Engineer: The target is a carrier domain-containing protein from an Acidobacteriota bacterium: MHECNAKDLRDFLNLYLAEKLQADGRSFPDDFGDSCDLLLSGVIDSLGLVELMTALQERCGREIDFDALDPEQMTKVGPLCDFVADQMERFPSSEKLAISGGSLLA

The starting nanobody is: EVQLVESGGGLVRAGGSLRLSCAASLRTSNIRVIFMGWFRQDPGKEREFVAAITSSRGKTSYPDSVKGRFTISKDNARNAVYLQMNNLKPEDTAVYYCAVFGQIRGELRIYIYWGQGTQVTVSS

In silico complex, binder last:
Amino acid sequence: MHECNAKDLRDFLNLYLAEKLQADGRSFPDDFGDSCDLLLSGVIDSLGLVELMTALQERCGREIDFDALDPEQMTKVGPLCDFVADQMERFPSSEKLAISGGSLLA
Amino acid sequence: EVQLVESGGGLVRAGGSLRLSCAASLRTSNIRVIFMGWFRQDPGKEREFVAAITSSRGKTSYPDSVKGRFTISKDNARNAVYLQMNNLKPEDTAVYYCAVFGQIRGELRIYIYWGQGTQVTVSS
């Protein structure tokens, strides 16, 4: 299980996005940072958002309750990372989130 | 499986209004819906975000291009989402797609589910 504090998640997300942009021959926008809206700025499209959310759950090894995060915050670098880190801190792996399927297999 | 059926599109004069509807059918209950939304697509372009609403809390988001003119809403009893489009402009002409972002319980992968789209045409 990787560490999932806010700094670790920002580092992960920055590397993840850098690789995606380089593969497309693109670069980060000039104003990229915590307040950058990834979807509205065009850094990612709707499929890219799905892939990012998947990557965050895989990085942290469990479901994240994204329904609890406002849509405007969900697509912004800072709020997304802070939300995920808070989820991991408040609900350690020994306490289940409201995760479906009982197949957490731990 | 998720099935989404859009309706309410059509031809309207600039300045007019339309209300789009999207009926969602979840064939199994193993899908957790994160949010529902509307996207639109011009020929030859990628789909553009138009509106989103979260599944349980009802929080909404819009790009500046439609903010103040478009309103997304949902009806949990009908398992439906709506897009009220006011003060329509020729630039709003597009195929509008309903979308659901969801997760299959027990999986870490997030999915997008799309409807077939409904045409909106705004004449000047």

How does it sit?

Analyst: All structures and outcomes here are computed, not measured. Numbering runs sequentially along each chain, with no antibody scheme. CDR3 lies along the target's helix bearing V50, M53, T54 and Q57. CDR1 reaches the target's F66, M74 and acidic E63 and D65, while CDR2 covers its D67 to E72. Framework aromatics meet the target's L39, L40 and S46.

Engineer: Start with R105K+I110V in CDR3. R105 grazes the target's E63, while I110 rests on its V50 and M53 and makes a backbone hydrogen bond to its T54. Would dropping this mutant mean missing a better binder?

Analyst: No, predicted binding is about the same. The contacts persist, probably because lysine keeps the charge and valine remains branched and hydrophobic.

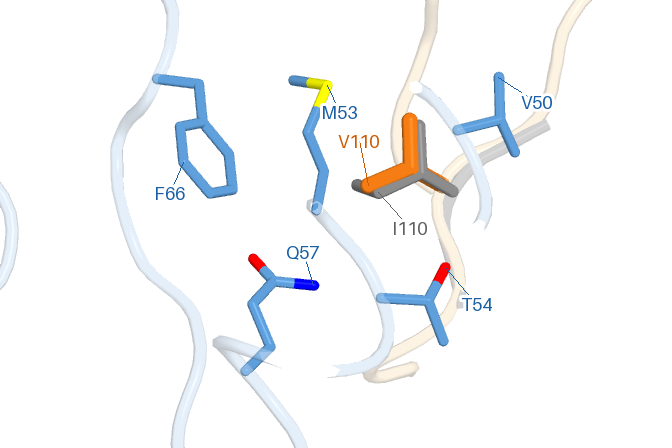
I110V beside target V50, M53 and T54, with the old side chain gray, the new one orange and target residues blue. The close-ups each come from a single predicted structure, whose polar contacts are dashed; the text goes by what most predictions agree on, which may be fewer bonds.

Engineer: Suppose someone swaps in E107R, where the CDR3 glutamate only brushes the target's E63. Is that an upgrade?

Analyst: More of a wash, as modelled. Arginine hardly reaches E63 either, so reversing the charge seems to matter little.

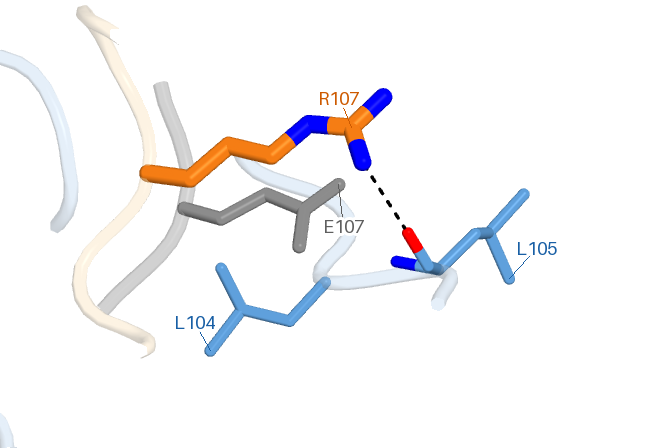
E107R with target L104 and L105.

Engineer: K59 in CDR2 lies against the target's D70 and P71. Does K59R reduce affinity?

Analyst: No, predicted affinity holds. Arginine only skims the target's A68, D70 and P71, and some CDR1 and CDR3 contacts fade. The contacts don't explain why that costs nothing.

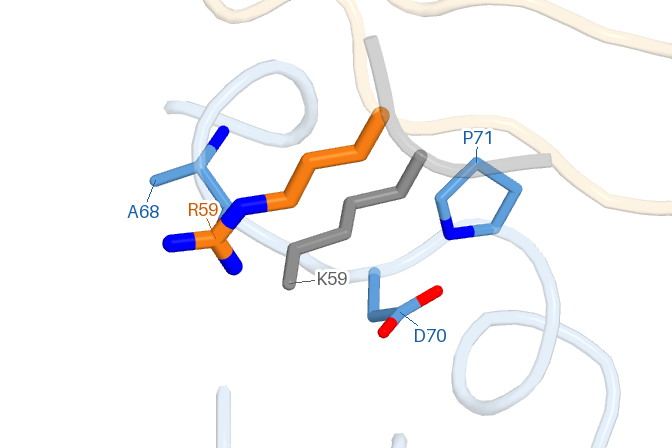
K59R near target A68, D70 and P71.

Engineer: In CDR2, S56 hydrogen-bonds to the target's D67 and R57 leans on its A68. If I skip S56A+R57T, do I miss a better binder?

Analyst: No, it is expected to bind similarly. The loop's hydrogen bonds to D67 go and threonine finds no steady partner, while the binder's I34 gains contact with D67. Those bonds may be worth little, since water can replace them.

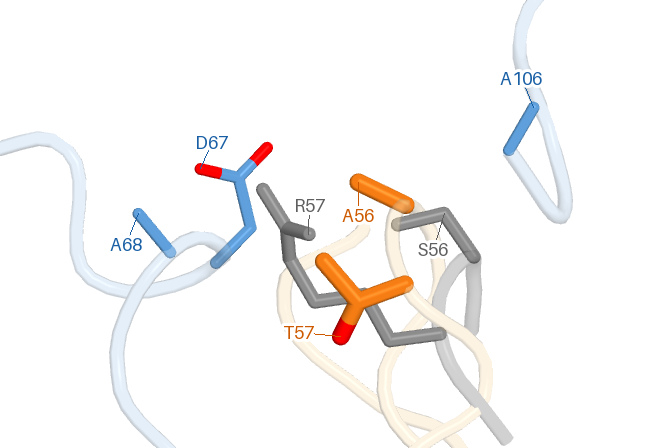
S56A+R57T near target D67 and A68.

Engineer: S61 in CDR2 touches the target's P71 and E72. Q103 in CDR3 hydrogen-bonds to its Q57 and touches E63. Would S61H+Q103S be an upgrade?

Analyst: Yes, a predicted upgrade, and it becomes the current lead. H61 keeps the serine's contacts and adds a hydrogen bond to the target's D37, while S103 lets go of the target. Histidine's longer reach is a plausible reason, but neither change appears alone, so the credit stays with the pair.

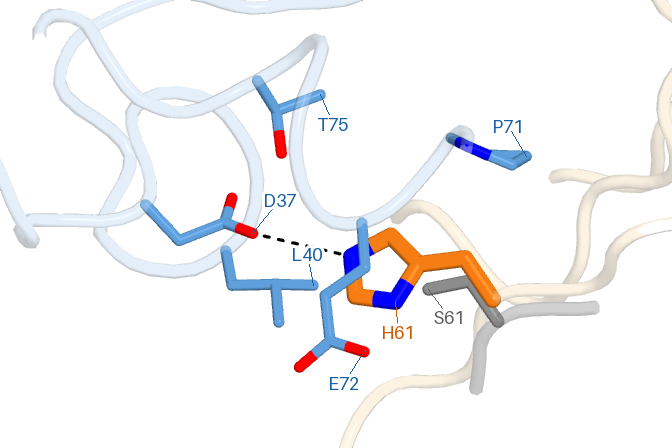
S61H among target D37, L40, P71, E72 and T75.

Engineer: In that lead, R57 hydrogen-bonds to the backbone of the target's A68. Does R57Y lower affinity?

Analyst: Yes, the prediction is weaker binding. Tyrosine lies against the target's D67 and A68 without that bond, and the binder's H61, P63 and G106 lose contacts too. Since threonine was tolerated in the earlier pair, the trouble may be the bulky ring more than the missing arginine.

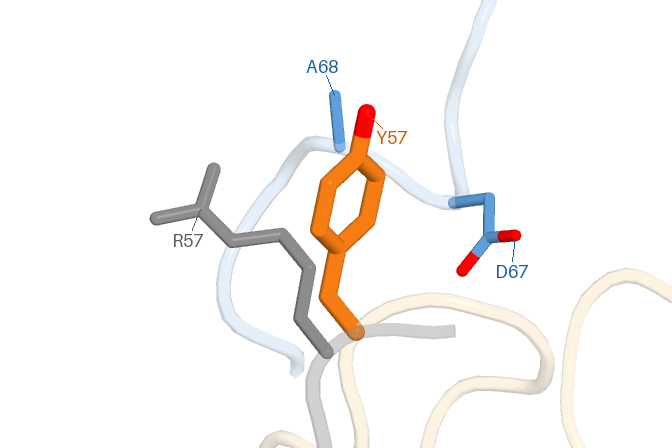
R57Y beside target D67 and A68.

Engineer: R32 in CDR1 now rests against the target's I99. I'm tempted to drop R32Y. Would I lose a better binder?

Analyst: No, drop it; predicted binding falls sharply. Tyrosine makes no lasting contact. R32 paired with the target's E63 and D65 in the starting design, so losing positive charge near that acidic stretch may be the cost.

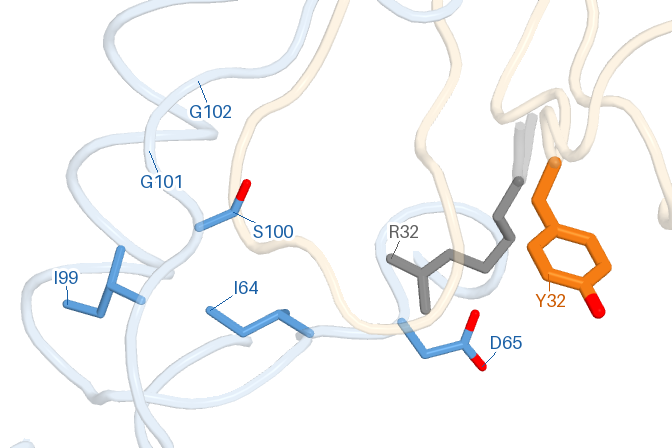
R32Y near target I64, D65 and I99.

Engineer: Y111 in CDR3 just grazes the target's V50. Would Y111R be a step up?

Analyst: No, the computed result is about even. Arginine is equally peripheral, which probably explains the tolerance, although the binder's H61 and P63 lose their contacts with the target's D37 and L40.

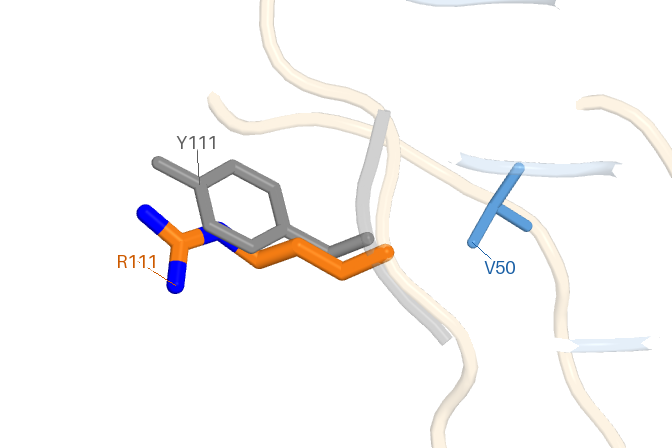
Y111R beside target V50.

Engineer: R105 still hardly meets the target's E63. Does R105K alone weaken binding?

Analyst: No, it leaves predicted affinity as is. Lysine makes the same glancing contact, so either basic residue seems to serve.

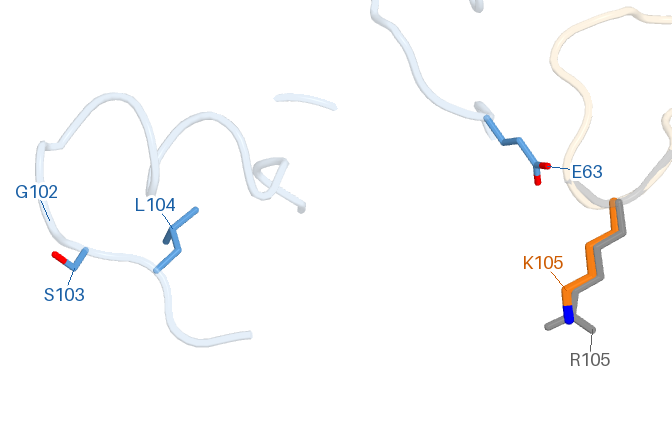
R105K near target E63 and L104.

Engineer: Take I110K+Y111L. I110 sits on the target's V50 and M53, with Y111 at the fringe of V50. Would leaving it out forfeit a better binder?

Analyst: No, predicted binding is far worse, and the mutant has no reliable placement on the target. A charge forced onto a hydrophobic patch is the likely problem, though the leucine could contribute.

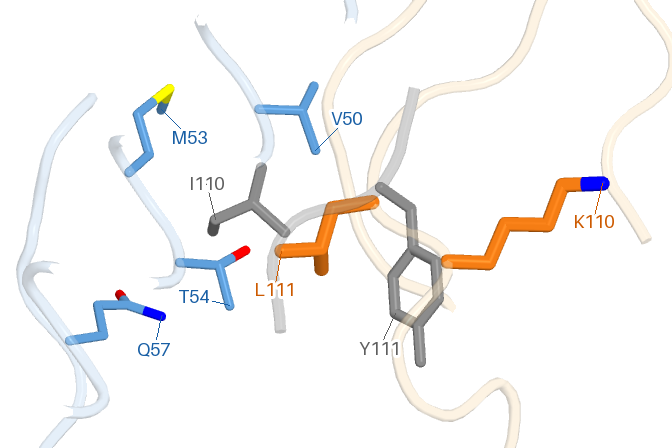
I110K+Y111L laid onto the earlier design's pose, with target V50, M53, T54 and Q57.

Engineer: L108 in CDR3 makes a backbone hydrogen bond to the target's Q57 and nestles against its E58, R62 and E63. I110 covers its V50 and M53. Is L108Y+I110Y an upgrade?

Analyst: No, a large predicted downgrade, with no trustworthy binding pose. The rings may crowd a closely fitted loop, but this pair can't show which is responsible.

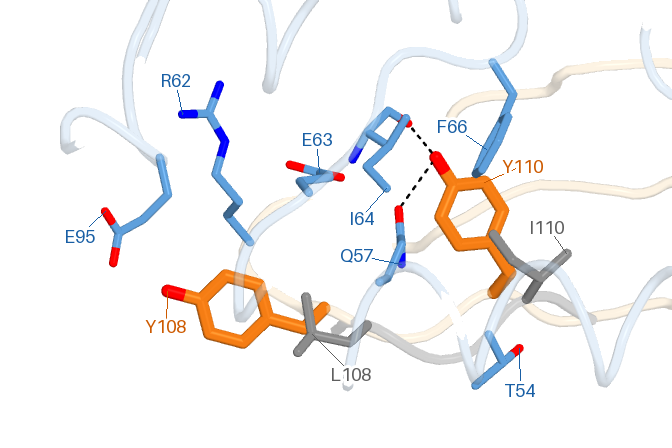
L108Y+I110Y near target T54, Q57, R62, E63 and F66.

Engineer: Then does I110Y alone, at that V50 and M53 patch, reduce affinity?

Analyst: Yes, steeply in the prediction, and again the pose is uncertain. This change is enough by itself, so the cost of L108Y stays unknown. With valine tolerated, the site appears to want a compact aliphatic side chain.

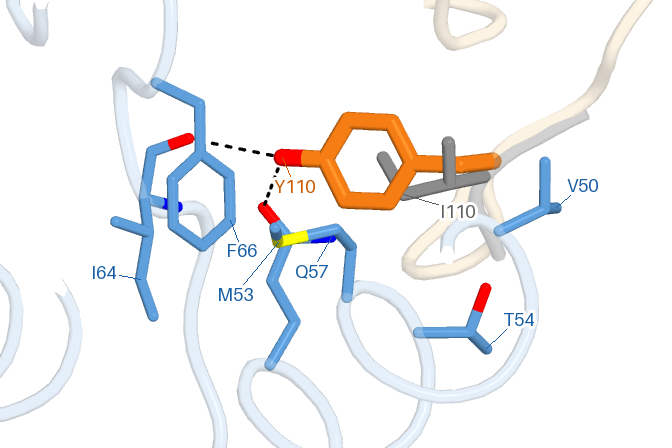
I110Y among target V50, M53, T54 and F66.

Engineer: R109 in CDR3 lies against the target's T54. If I cut R109Q from the panel, do I miss a better binder?

Analyst: Yes, keep it; it is predicted to bind better and joins S61H+Q103S in the current lead. Glutamine hydrogen-bonds to the target's T54. A shorter, neutral amide probably suits that hydroxyl-bearing residue better than a long, charged chain.

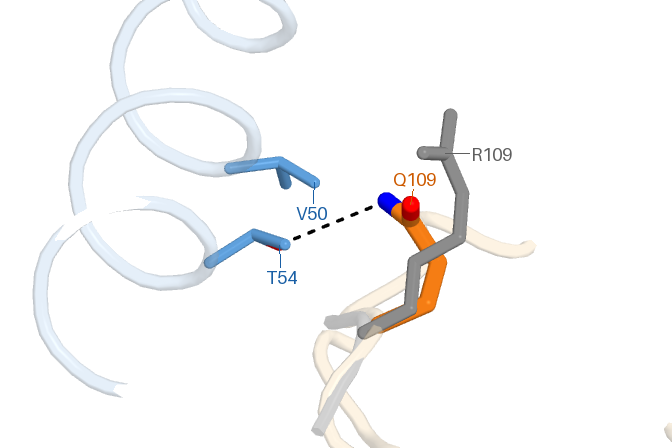
R109Q beside target V50 and T54.

Engineer: F35 in CDR1 contacts the target's M74, and F101 in CDR3 covers its S46, L49 and V50. Suppose we use F35L+F101G. Any improvement?

Analyst: No, modelled binding is much poorer. Leucine scarcely reaches M74, glycine holds no contact, the pose shifts, and the binder's I34 leaves the target's M53. Removing both rings likely hollows out the hydrophobic core, though their shares can't be separated.

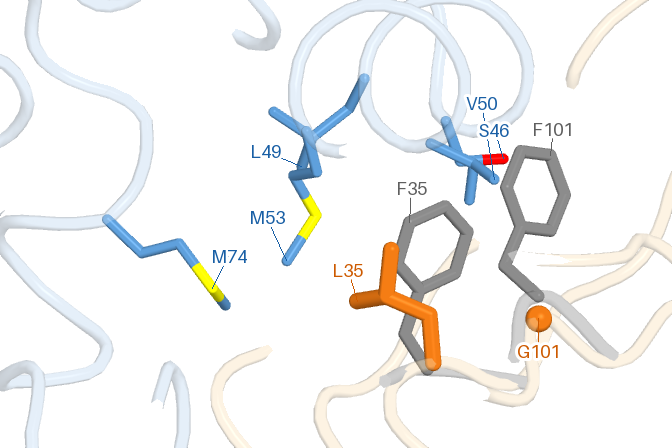
F35L+F101G, with the old binder laid onto the new pose, near target S46, L49, V50 and M74.

Engineer: The binder's own T54, in CDR2, sits against the target's P71. Does T54S reduce affinity?

Analyst: No, it raises predicted affinity greatly, and is carried into the current lead. Serine still touches P71. The binder's R32 gains a salt bridge to the target's D67 and H61 a hydrogen bond to its T75, while S55 and S56 give up their bonds to D67. Losing a methyl group may let the loops settle into a better arrangement.

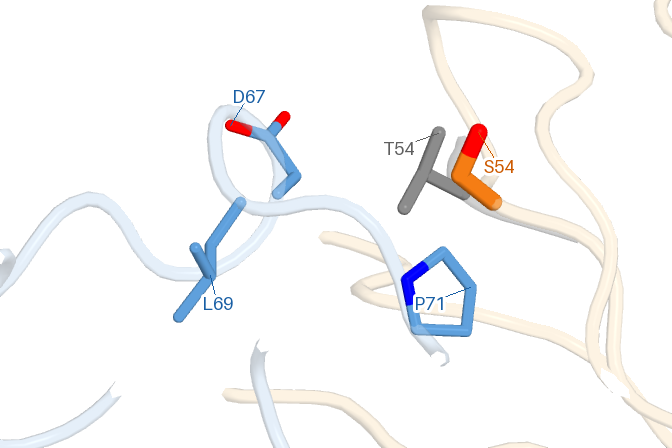
T54S near target D67, L69 and P71.

Engineer: H61 now hydrogen-bonds to the target's D37 and T75 and touches its L40, P71 and E72. F101 rests on its L49 and V50. Would discarding H61Y+F101Y cost me a better binder?

Analyst: No, predicted binding drops a long way. Y61 keeps the D37 bond but loses T75 and L40, and the binder's R32 loses its salt bridge. Y101 gains a hydrogen bond to the backbone of the target's S46, and the binder's F39 meets its L39. The larger side chains may disturb the fit, but neither can be blamed alone.

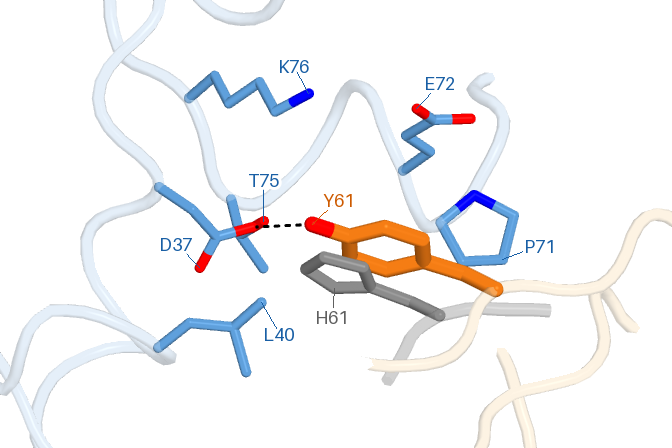
H61Y among target D37, L40, P71, E72 and T75.

Engineer: Which design is best overall?

Analyst: The one carrying T54S+S61H+Q103S+R109Q, with a confidently modelled interface and far better predicted binding than the start: EVQLVESGGGLVRAGGSLRLSCAASLRTSNIRVIFMGWFRQDPGKEREFVAAISSSRGKTHYPDSVKGRFTISKDNARNAVYLQMNNLKPEDTAVYYCAVFGSIRGELQIYIYWGQGTQVTVSS

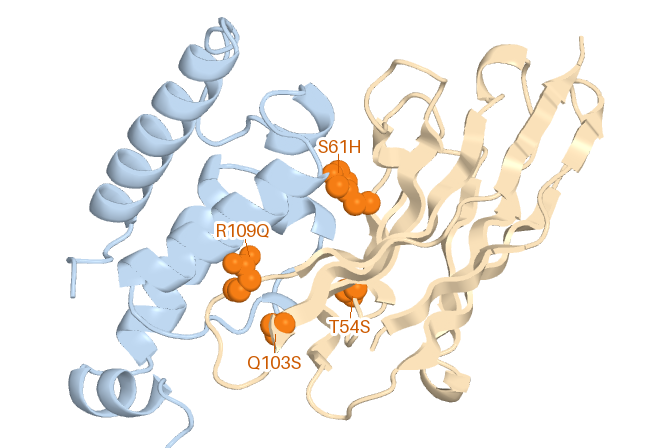
The final complex, with the target pale blue, the binder pale orange and side chains that differ from the start as orange spheres.

Engineer: So what does this target want from a binder?

Analyst: The predictions favor a hydrophobic core over the target's L49, V50, M53 and M74, with phenylalanines at binder positions 35 and 101 and isoleucine or valine at 110. Around it, they favor arginine at 32 facing the target's D65 and D67, glutamine at 109 for its T54, and a small serine at 54 beside its P71. Histidine at 61, introduced together with serine at 103, reaches the target's D37 and T75.

Binder positions 105, 107 and 111 look tolerant but offer no predicted gain from the changes tried. The predictions argue against tyrosine at 32, 57 or 110 and, on evidence from pairs only, against lysine at 110, shrinking both core phenylalanines, or putting tyrosines at both 61 and 101.